Scientist: What surface of the target does the binder cover?

Colleague: The target is an energy transducer of the TonB family from an unclassified Pseudomonas, possibly a single domain of it. The binder lies across one face of a helix, the neighbouring strands and the C-terminal tail. All structures here are computed, and every verdict on binding rests on a predicted interface, with nothing measured.

Scientist: Here is the target sequence: SSAPAAPAAAAVSSSASQAAKQSWQSHLLGHLARYKRYPEHARRRGIEGTSQVRFRLDGHGRVLSVALARSSGNAALDRATLAMIRRASPVPKPPAELLNGDHLEIVAPFIYNLERG

And the starting design, a 69-residue minibinder with two helices: MPRRREGETEEERRRRRRRRRRLMRIYLRSKREFRRDYRRRRRGASAEERRQLRFAFLLFLRFMYFMLQ

Predicted complex (target, then binder):
Amino acid sequence: SSAPAAPAAAAVSSSASQAAKQSWQSHLLGHLARYKRYPEHARRRGIEGTSQVRFRLDGHGRVLSVALARSSGNAALDRATLAMIRRASPVPKPPAELLNGDHLEIVAPFIYNLERG
Amino acid sequence: MPRRREGETEEERRRRRRRRRRLMRIYLRSKREFRRDYRRRRRGASAEERRQLRFAFLLFLRFMYFMLQ
Repeated sequence: SSAPAAPAAAAVSSSASQAAKQSWQSHLLGHLARYKRYPEHARRRGIEGTSQVRFRLDGHGRVLSVALARSSGNAALDRATLAMIRRASPVPKPPAELLNGDHLEIVAPFIYNLERG
Repeated sequence: MPRRREGETEEERRRRRRRRRRLMRIYLRSKREFRRDYRRRRRGASAEERRQLRFAFLLFLRFMYFMLQ
């Protein structure tokens, strides 16, 4: 929104809000990457796939719940993904404007792919 | 890696291109699956819920990009 109400706090908040959202997304991705781990037995067996996980955060970045949104087709990959999200709690604190009430829901893919080249 | 690496053999270049195409296919399939789920969840959603779902979709795409690095 380029022309907010008279207390331009909304417009200023909007610009700062966009930067904060982008920064938070980057920090979240970097944080989760530190916990992502290819299960060794899956790697040895050449098992690949993509798990989609739904997790909810509170305003402090605590993971309130985590569930499978779509299976990778392999239970070990799915379990590893769920465990990784739980281990990663707390994640970087989300900007307050992203909360729906007191939580933020995220669905994210976790790709397990082997370098075959 | 859009540009050729110094000293890369032709076989290594073909392997790298094959890998990139495979990852793009994974990306496109995952995007399609997420979009289907997103459309389903939008039904009956409030304006606030739709804004949250749109943010979730955009974040999903950023996850995909990050994971394909």

Each mutant is compared with the incumbent, the best design so far. What happens with glutamine in place of the binder's Arg15, histidine in place of Arg19, leucine in place of Phe55 and valine in place of Ala56?

Colleague: Arg15 rests on target Gly117, and Arg19 forms a salt bridge with target Glu115. Phe55 packs against the target's Trp24, Gln25 and Leu98, while Ala56 grazes its Glu105 and Val107. The mutant scores below the incumbent and has no reliable pose. Lost packing or a lost charge pair could be responsible, but the edits cannot be separated.

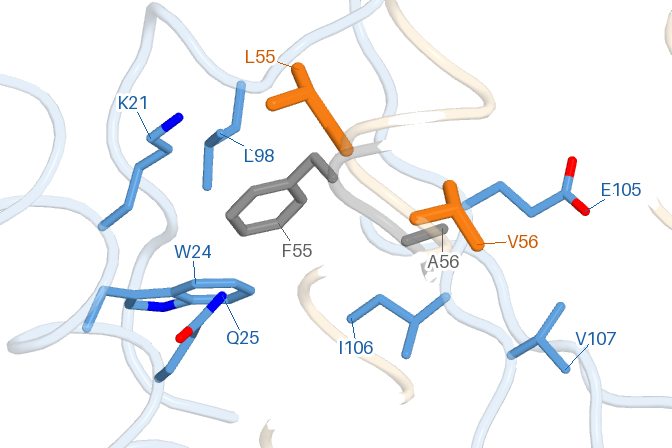
Leucine in place of Phe55 and valine in place of Ala56 near target Trp24, Gln25, Leu98 and Val107, with old side chains gray, new ones orange and target residues blue. Only one of the repeated predictions is pictured each time, with dashes for its possible hydrogen bonds; some don't hold up in repeat predictions, and the text doesn't count them.

Scientist: What about serine in place of the binder's Glu48?

Colleague: That glutamate, on the second helix, only brushes target Leu99 and Asn100. Predicted affinity is about the same, so the incumbent stays. Serine makes no lasting contact, which suggests the glutamate contributes little.

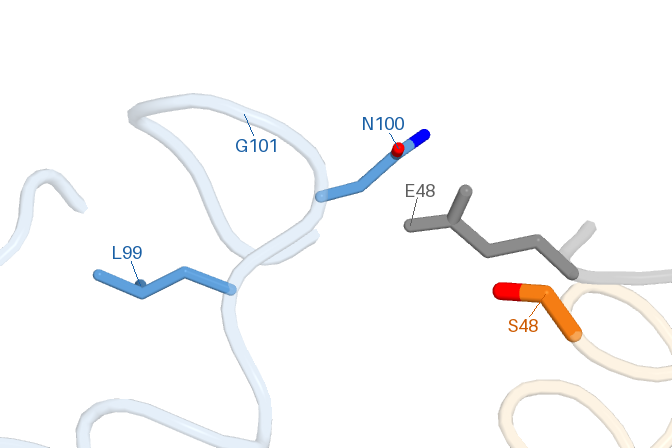
Serine in place of binder Glu48, near target Leu99 and Asn100.

Scientist: And tyrosine in place of the binder's Ile26?

Colleague: Ile26 sits on the first helix, against target Ile111. The mutant scores level with the incumbent and is not kept. Tyrosine lies on target Thr50 and Arg70 and hydrogen-bonds to target Gln52, but binder Arg22 loses its hydrogen bond to target Asn113. Gains and losses may cancel.

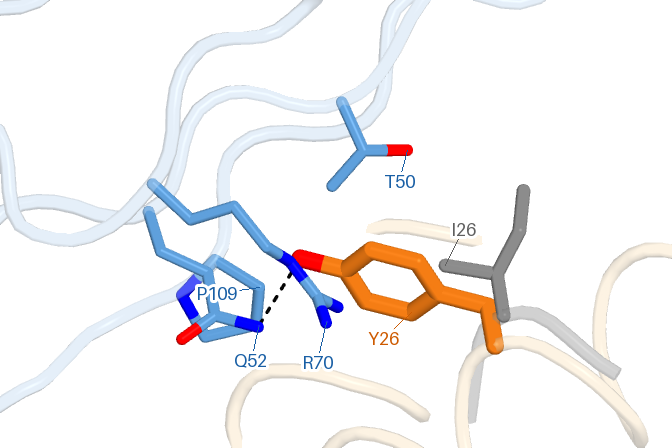
Tyrosine in place of Ile26 near target Thr50, Gln52 and Arg70, with the old binder laid onto the new pose.

Scientist: How does valine in place of the binder's Phe55 fare?

Colleague: This removes the ring that lies against target Trp24, Gln25 and Leu98. The mutant is predicted to bind worse, and cannot be placed with confidence. Valine is hydrophobic too, but probably too short to span that patch.

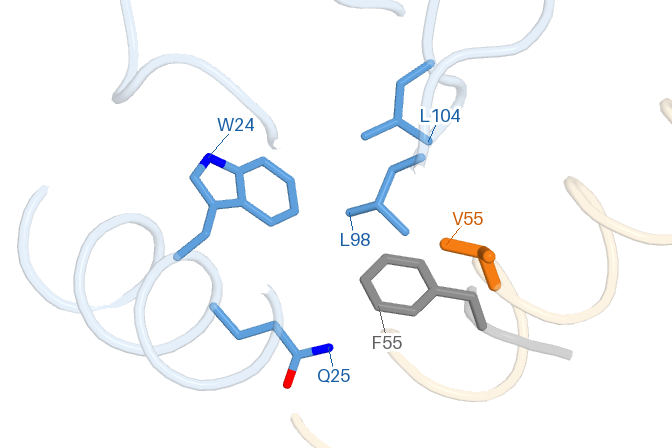
Valine in place of Phe55, near target Trp24, Gln25 and Leu98.

Scientist: Suppose the binder has valine in place of Arg15, methionine in place of Phe34, phenylalanine in place of Leu59 and leucine in place of Arg62.

Colleague: On the target, Arg15 touches Gly117, Phe34 covers Val107, Leu59 meets Gln25 and Ile106, and Arg62 hydrogen-bonds to Gln25 and Ser26. By the model, this mutant is less likely to bind, and its pose is uncertain. Leucine cannot make arginine's side-chain hydrogen bonds, and a ring might crowd position 59, but no single edit can be blamed.

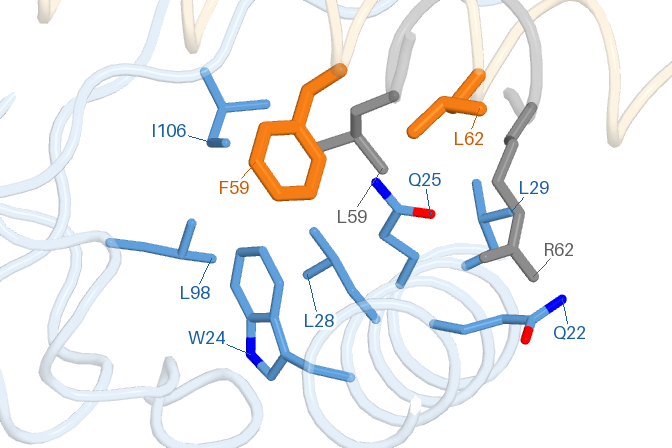
Phenylalanine in place of Leu59 and leucine in place of Arg62, near target Gln25, Leu29 and Ile106.

Scientist: What does tyrosine in place of the binder's Arg62 do alone?

Colleague: Arg62 lies along Gln25 of the target helix, hydrogen-bonding to it and to Ser26. Predicted affinity decreases, and no dependable pose emerges. These polar residues seem to suit a long, flexible chain with several hydrogen-bond donors, which neither tyrosine nor leucine offers.

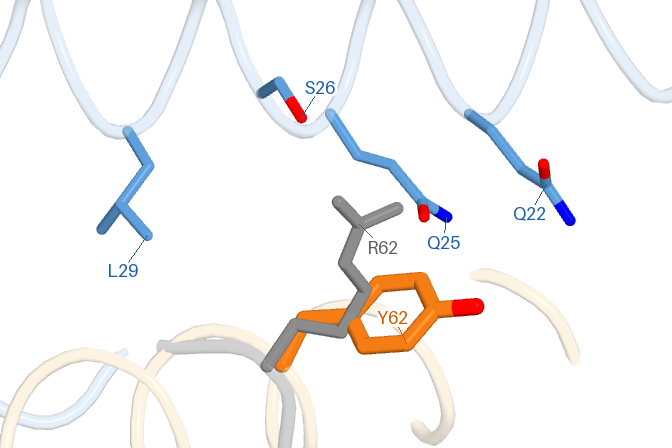
Tyrosine in place of Arg62, near target Gln22, Gln25 and Ser26.

Scientist: And arginine in place of the binder's Phe63?

Colleague: Phe63 sits between the target's helix and a strand, against Leu28, Leu29, Leu32, Ala108 and Pro109. The mutant scores below the incumbent, with no trustworthy placement. Burying a charge among those nonpolar side chains is probably costly.

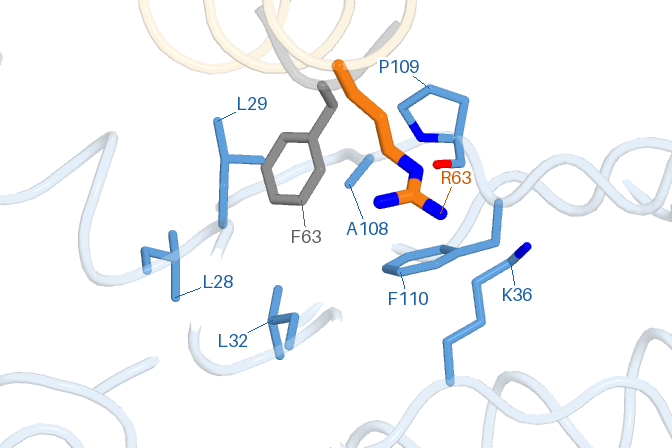
Arginine in place of Phe63 near target Leu28, Leu29, Leu32 and Pro109, with the mutant laid onto the earlier design's pose.

Scientist: What about lysine in place of the binder's Phe55?

Colleague: The incumbent still has its ring on target Trp24, Gln25 and Leu98. With lysine it is predicted to bind worse, and the pose is in doubt. Lysine has length but is narrow and charged. Taken with valine, this suggests the patch favors a broad, nonpolar face.

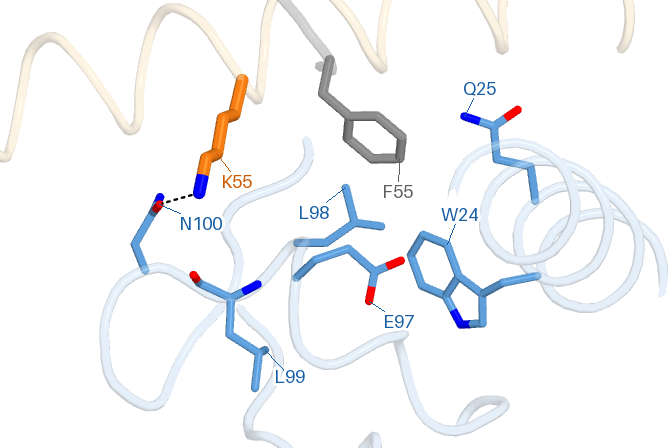
Lysine in place of Phe55, near target Trp24, Gln25 and Leu98.

Scientist: How about proline in place of the binder's Leu23?

Colleague: Leu23, in the first helix, leans on target Asn113. The model finds the mutant about as likely to bind, and the incumbent stands. Proline only skims Asn113, and binder Arg15 leaves target Gly117, so these contacts appear to matter little. Proline usually strains a helix, but no penalty shows here.

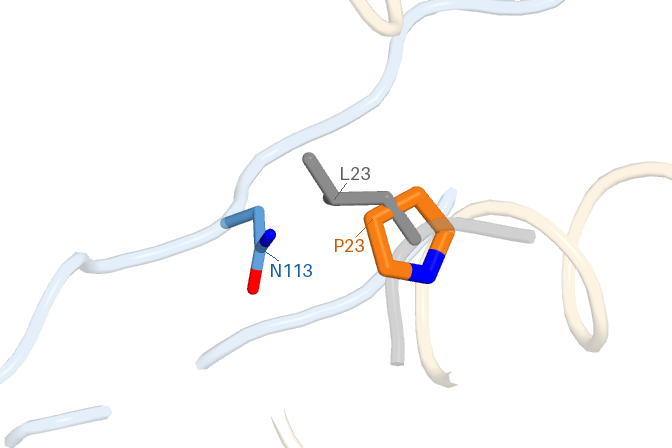
Proline in place of Leu23, beside target Asn113.

Scientist: And alanine in place of the binder's Glu48?

Colleague: The glutamate again has just its faint contact with target Leu99 and Asn100. Predicted affinity is essentially unchanged, and the edit is not kept. Like serine, alanine has no steady target partner, so the position seems peripheral.

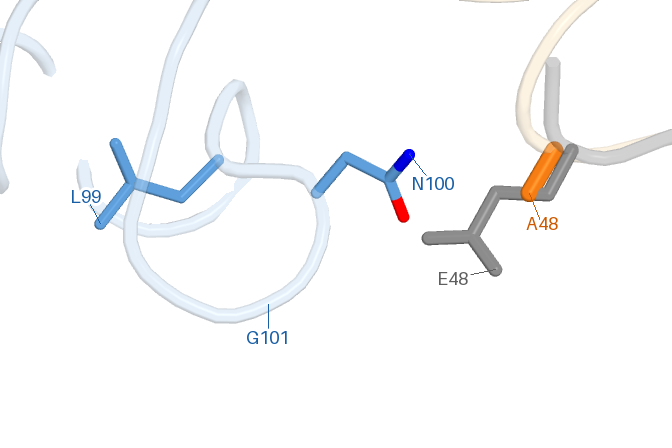
Alanine in place of binder Glu48, near target Leu99 and Asn100.

Scientist: Take a binder with asparagine in place of Arg19, glutamine in place of Glu33, serine in place of Asp37 and arginine in place of Leu59.

Colleague: Arg19, Glu33 and Asp37 form salt bridges with target Glu115, Arg70 and Arg54, respectively. Leu59 nestles against target Gln25 and Ile106. This mutant is less likely to bind, by the model, and has no convincing pose. It removes charge pairs and puts a charge at a partly hydrophobic site, and either could hurt.

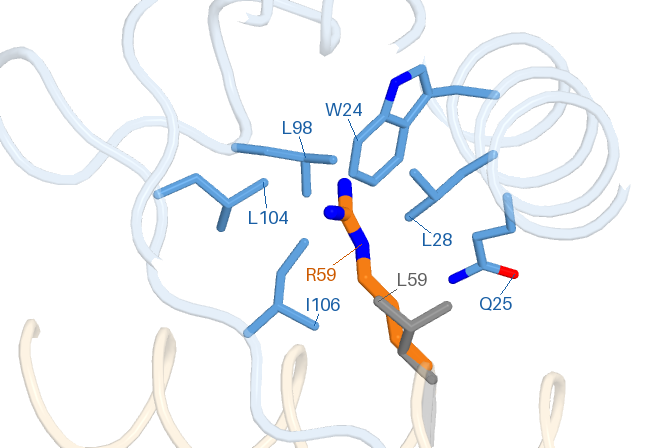
Arginine in place of Leu59 near target Trp24, Gln25 and Ile106, with the mutant laid onto the earlier design's pose.

Scientist: What about leucine in place of the binder's Met64, with methionine in place of Leu68?

Colleague: Both lie near the end of the second helix, Met64 on target Pro109 and Ile111, and Leu68 on Ile111. The mutant scores above the incumbent and replaces it. Leu64 keeps the Pro109 contact, while Met68 has no consistent partner. Contacts are lost, so they do not explain the gain, and neither edit can take the credit alone.

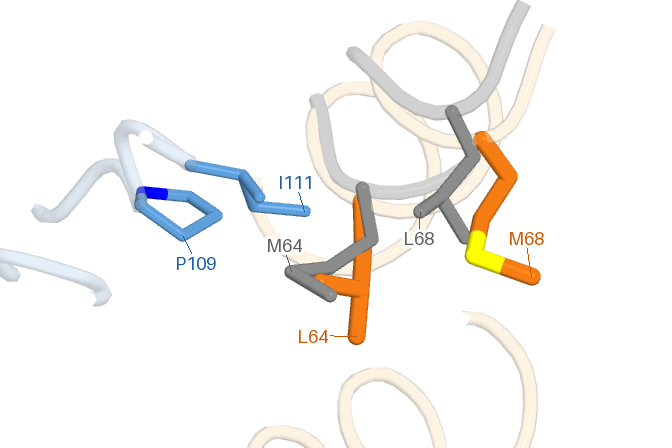
Leucine in place of Met64 and methionine in place of Leu68, near target Pro109 and Ile111.

Scientist: And alanine in place of the binder's Arg43?

Colleague: Arg43 is in the loop between the helices and has no regular contact with the target. The two designs score about alike, so the arginine stays. Alanine makes no steady contact either, as fits a position away from the interface.

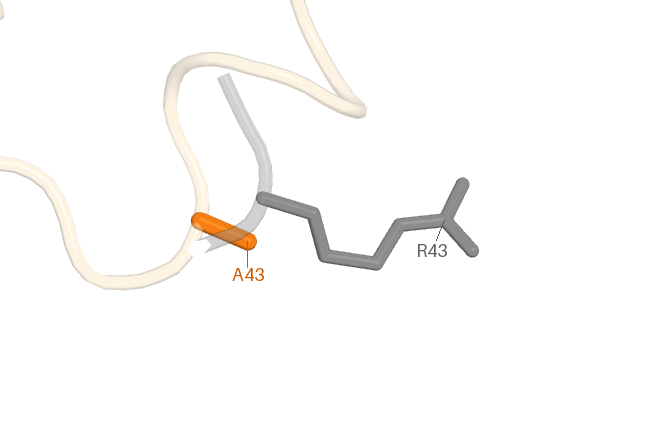
Alanine in place of Arg43, with no target residue close enough to be drawn.

Scientist: What does glutamine in place of the binder's Ser30 do?

Colleague: Ser30, on the first helix, hardly reaches target Gln52. Predicted affinity increases, making this the new incumbent. Glutamine packs against target Thr50 and hydrogen-bonds to target Gln52. Its extra length probably brings a polar group within reach of that polar strand surface.

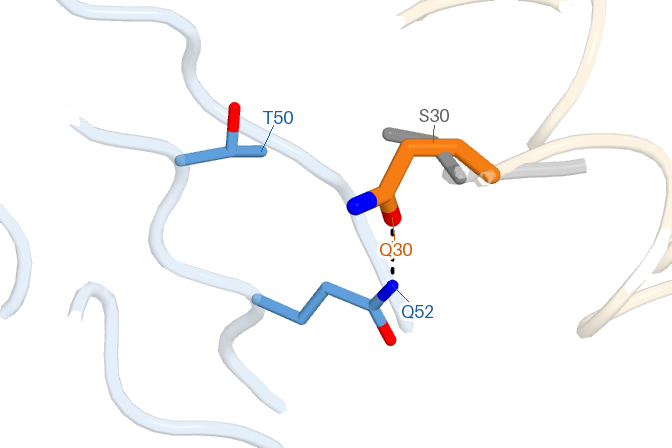
Glutamine in place of Ser30, beside target Thr50 and Gln52.

Scientist: Suppose the binder takes tyrosine in place of Arg19, methionine in place of Arg22, phenylalanine in place of Leu23 and isoleucine in place of Phe66.

Colleague: Arg19 rests on target Glu115 and Leu23 on target Asn113. Arg22 pairs with target Glu48 and hydrogen-bonds to Asn113, though it is near target Arg116. Phe66 covers target Leu29 and Ala33. The mutant is predicted to bind worse and is dropped. Tyr19 has no steady partner, Met22 merely packs against Asn113, Phe23 grazes target Ile111, and Ile66 keeps only Leu29. The lost polar bonds and the thinner packing may both contribute.

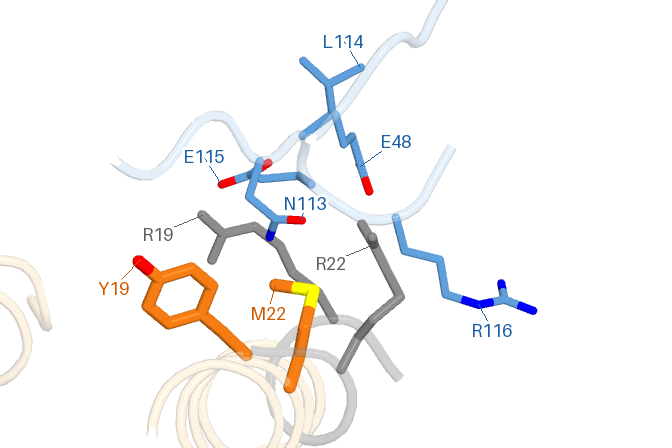
Methionine in place of Arg22 and tyrosine in place of Arg19, near target Glu48, Asn113 and Glu115.

Scientist: How does arginine in place of the binder's own Gln52 fare?

Colleague: In the incumbent, this second-helix glutamine just brushes target Asn100. By the model the mutant is more likely to bind, and it takes over. Arginine packs against Asn100, so its longer reach may help, although binder Arg22 loses its hydrogen bond to target Asn113.

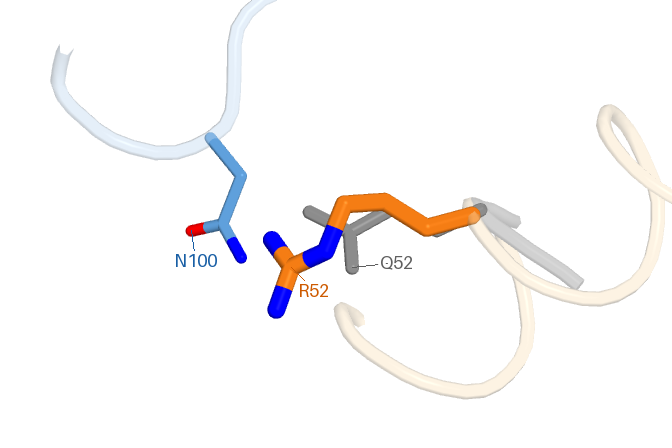
Arginine in place of binder Gln52, beside target Asn100.

Scientist: And isoleucine in place of the binder's Phe63?

Colleague: The ring now contacts target Leu28, Leu29, Leu32, Ala108, Pro109 and Phe110. The mutant is predicted to bind better and becomes the incumbent. Isoleucine keeps only Leu29, Ala108 and Pro109, but binder Arg62 gains a hydrogen bond to target Gln22, and binder Leu64 reaches target Ile111. A smaller side chain may let the helix settle more snugly while, unlike arginine, keeping the site nonpolar.

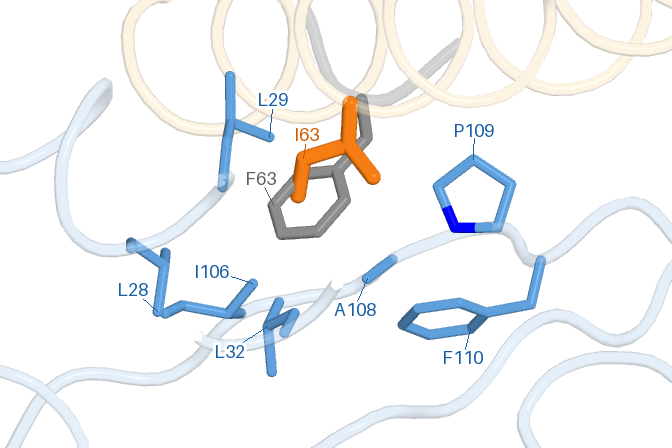
Isoleucine in place of Phe63, near target Leu29, Ala108 and Pro109.

Scientist: What about leucine in place of the binder's Glu33, glutamine in place of Phe34, glutamate in place of Asp37 and alanine in place of Arg41?

Colleague: Glu33 and Asp37 both form salt bridges with target Arg70 at this stage. Phe34 lies on target Val107, and Arg41 is close to the like charge of target Arg54. The mutant scores above the incumbent and is carried forward. Leu33 packs against Arg70, Glu37 only skims it, Gln34 brushes target Gln52 and Val107, and Ala41 has no steady contact. Relieved repulsion and packing on arginine's carbon chain may outweigh the lost salt bridges, but no edit is isolated.

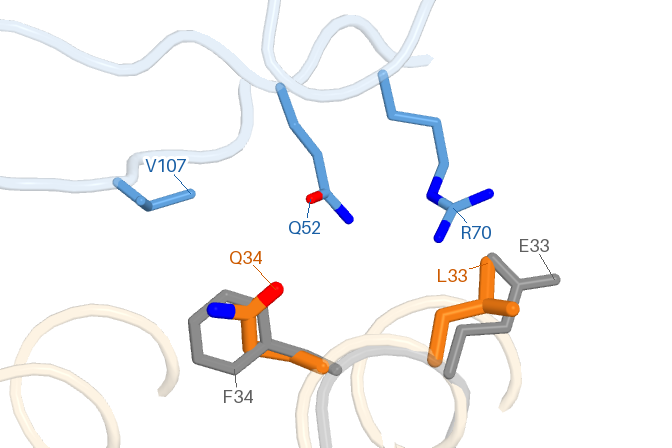
Glutamine in place of Phe34 and leucine in place of Glu33, near target Gln52, Arg70 and Val107.

Scientist: Which design is best overall?

Colleague: That last mutant, which scores far above the start and has a confidently predicted interface. It carries Gln30, Leu33, Gln34, Glu37, Ala41, Arg52, Ile63, Leu64 and Met68.

Its sequence is: MPRRREGETEEERRRRRRRRRRLMRIYLRQKRLQRREYRRARRGASAEERRRLRFAFLLFLRILYFMMQ

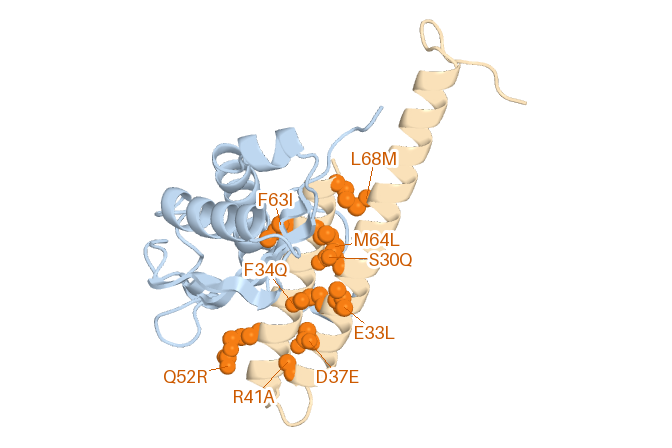
The whole final complex, with the target pale blue, the binder pale orange and side chains that differ from the start as orange spheres.

Scientist: So what does this target want from a binder?

Colleague: The predictions favor a largely hydrophobic second helix with polar contacts at its edge. They favor phenylalanine at binder position 55, against target Trp24 and Leu98, a compact nonpolar residue at 63, against Leu29 and Pro109, and arginine at 62 to hydrogen-bond with the target helix. Binder Leu59, Phe60, Leu64, Phe66 and Met67 complete the packing, though none is tested alone.

Around that core, longer polar side chains are favored: glutamine at binder 30, reaching target Thr50 and Gln52, and arginine at binder 52, reaching target Asn100. Binder positions 23, 26, 43 and 48 tolerate the single edits tried, and the salt bridges to target Arg70 appear dispensable. The predictions argue against a small or charged residue at 55, a positive charge at 63, and giving up the arginine at 62.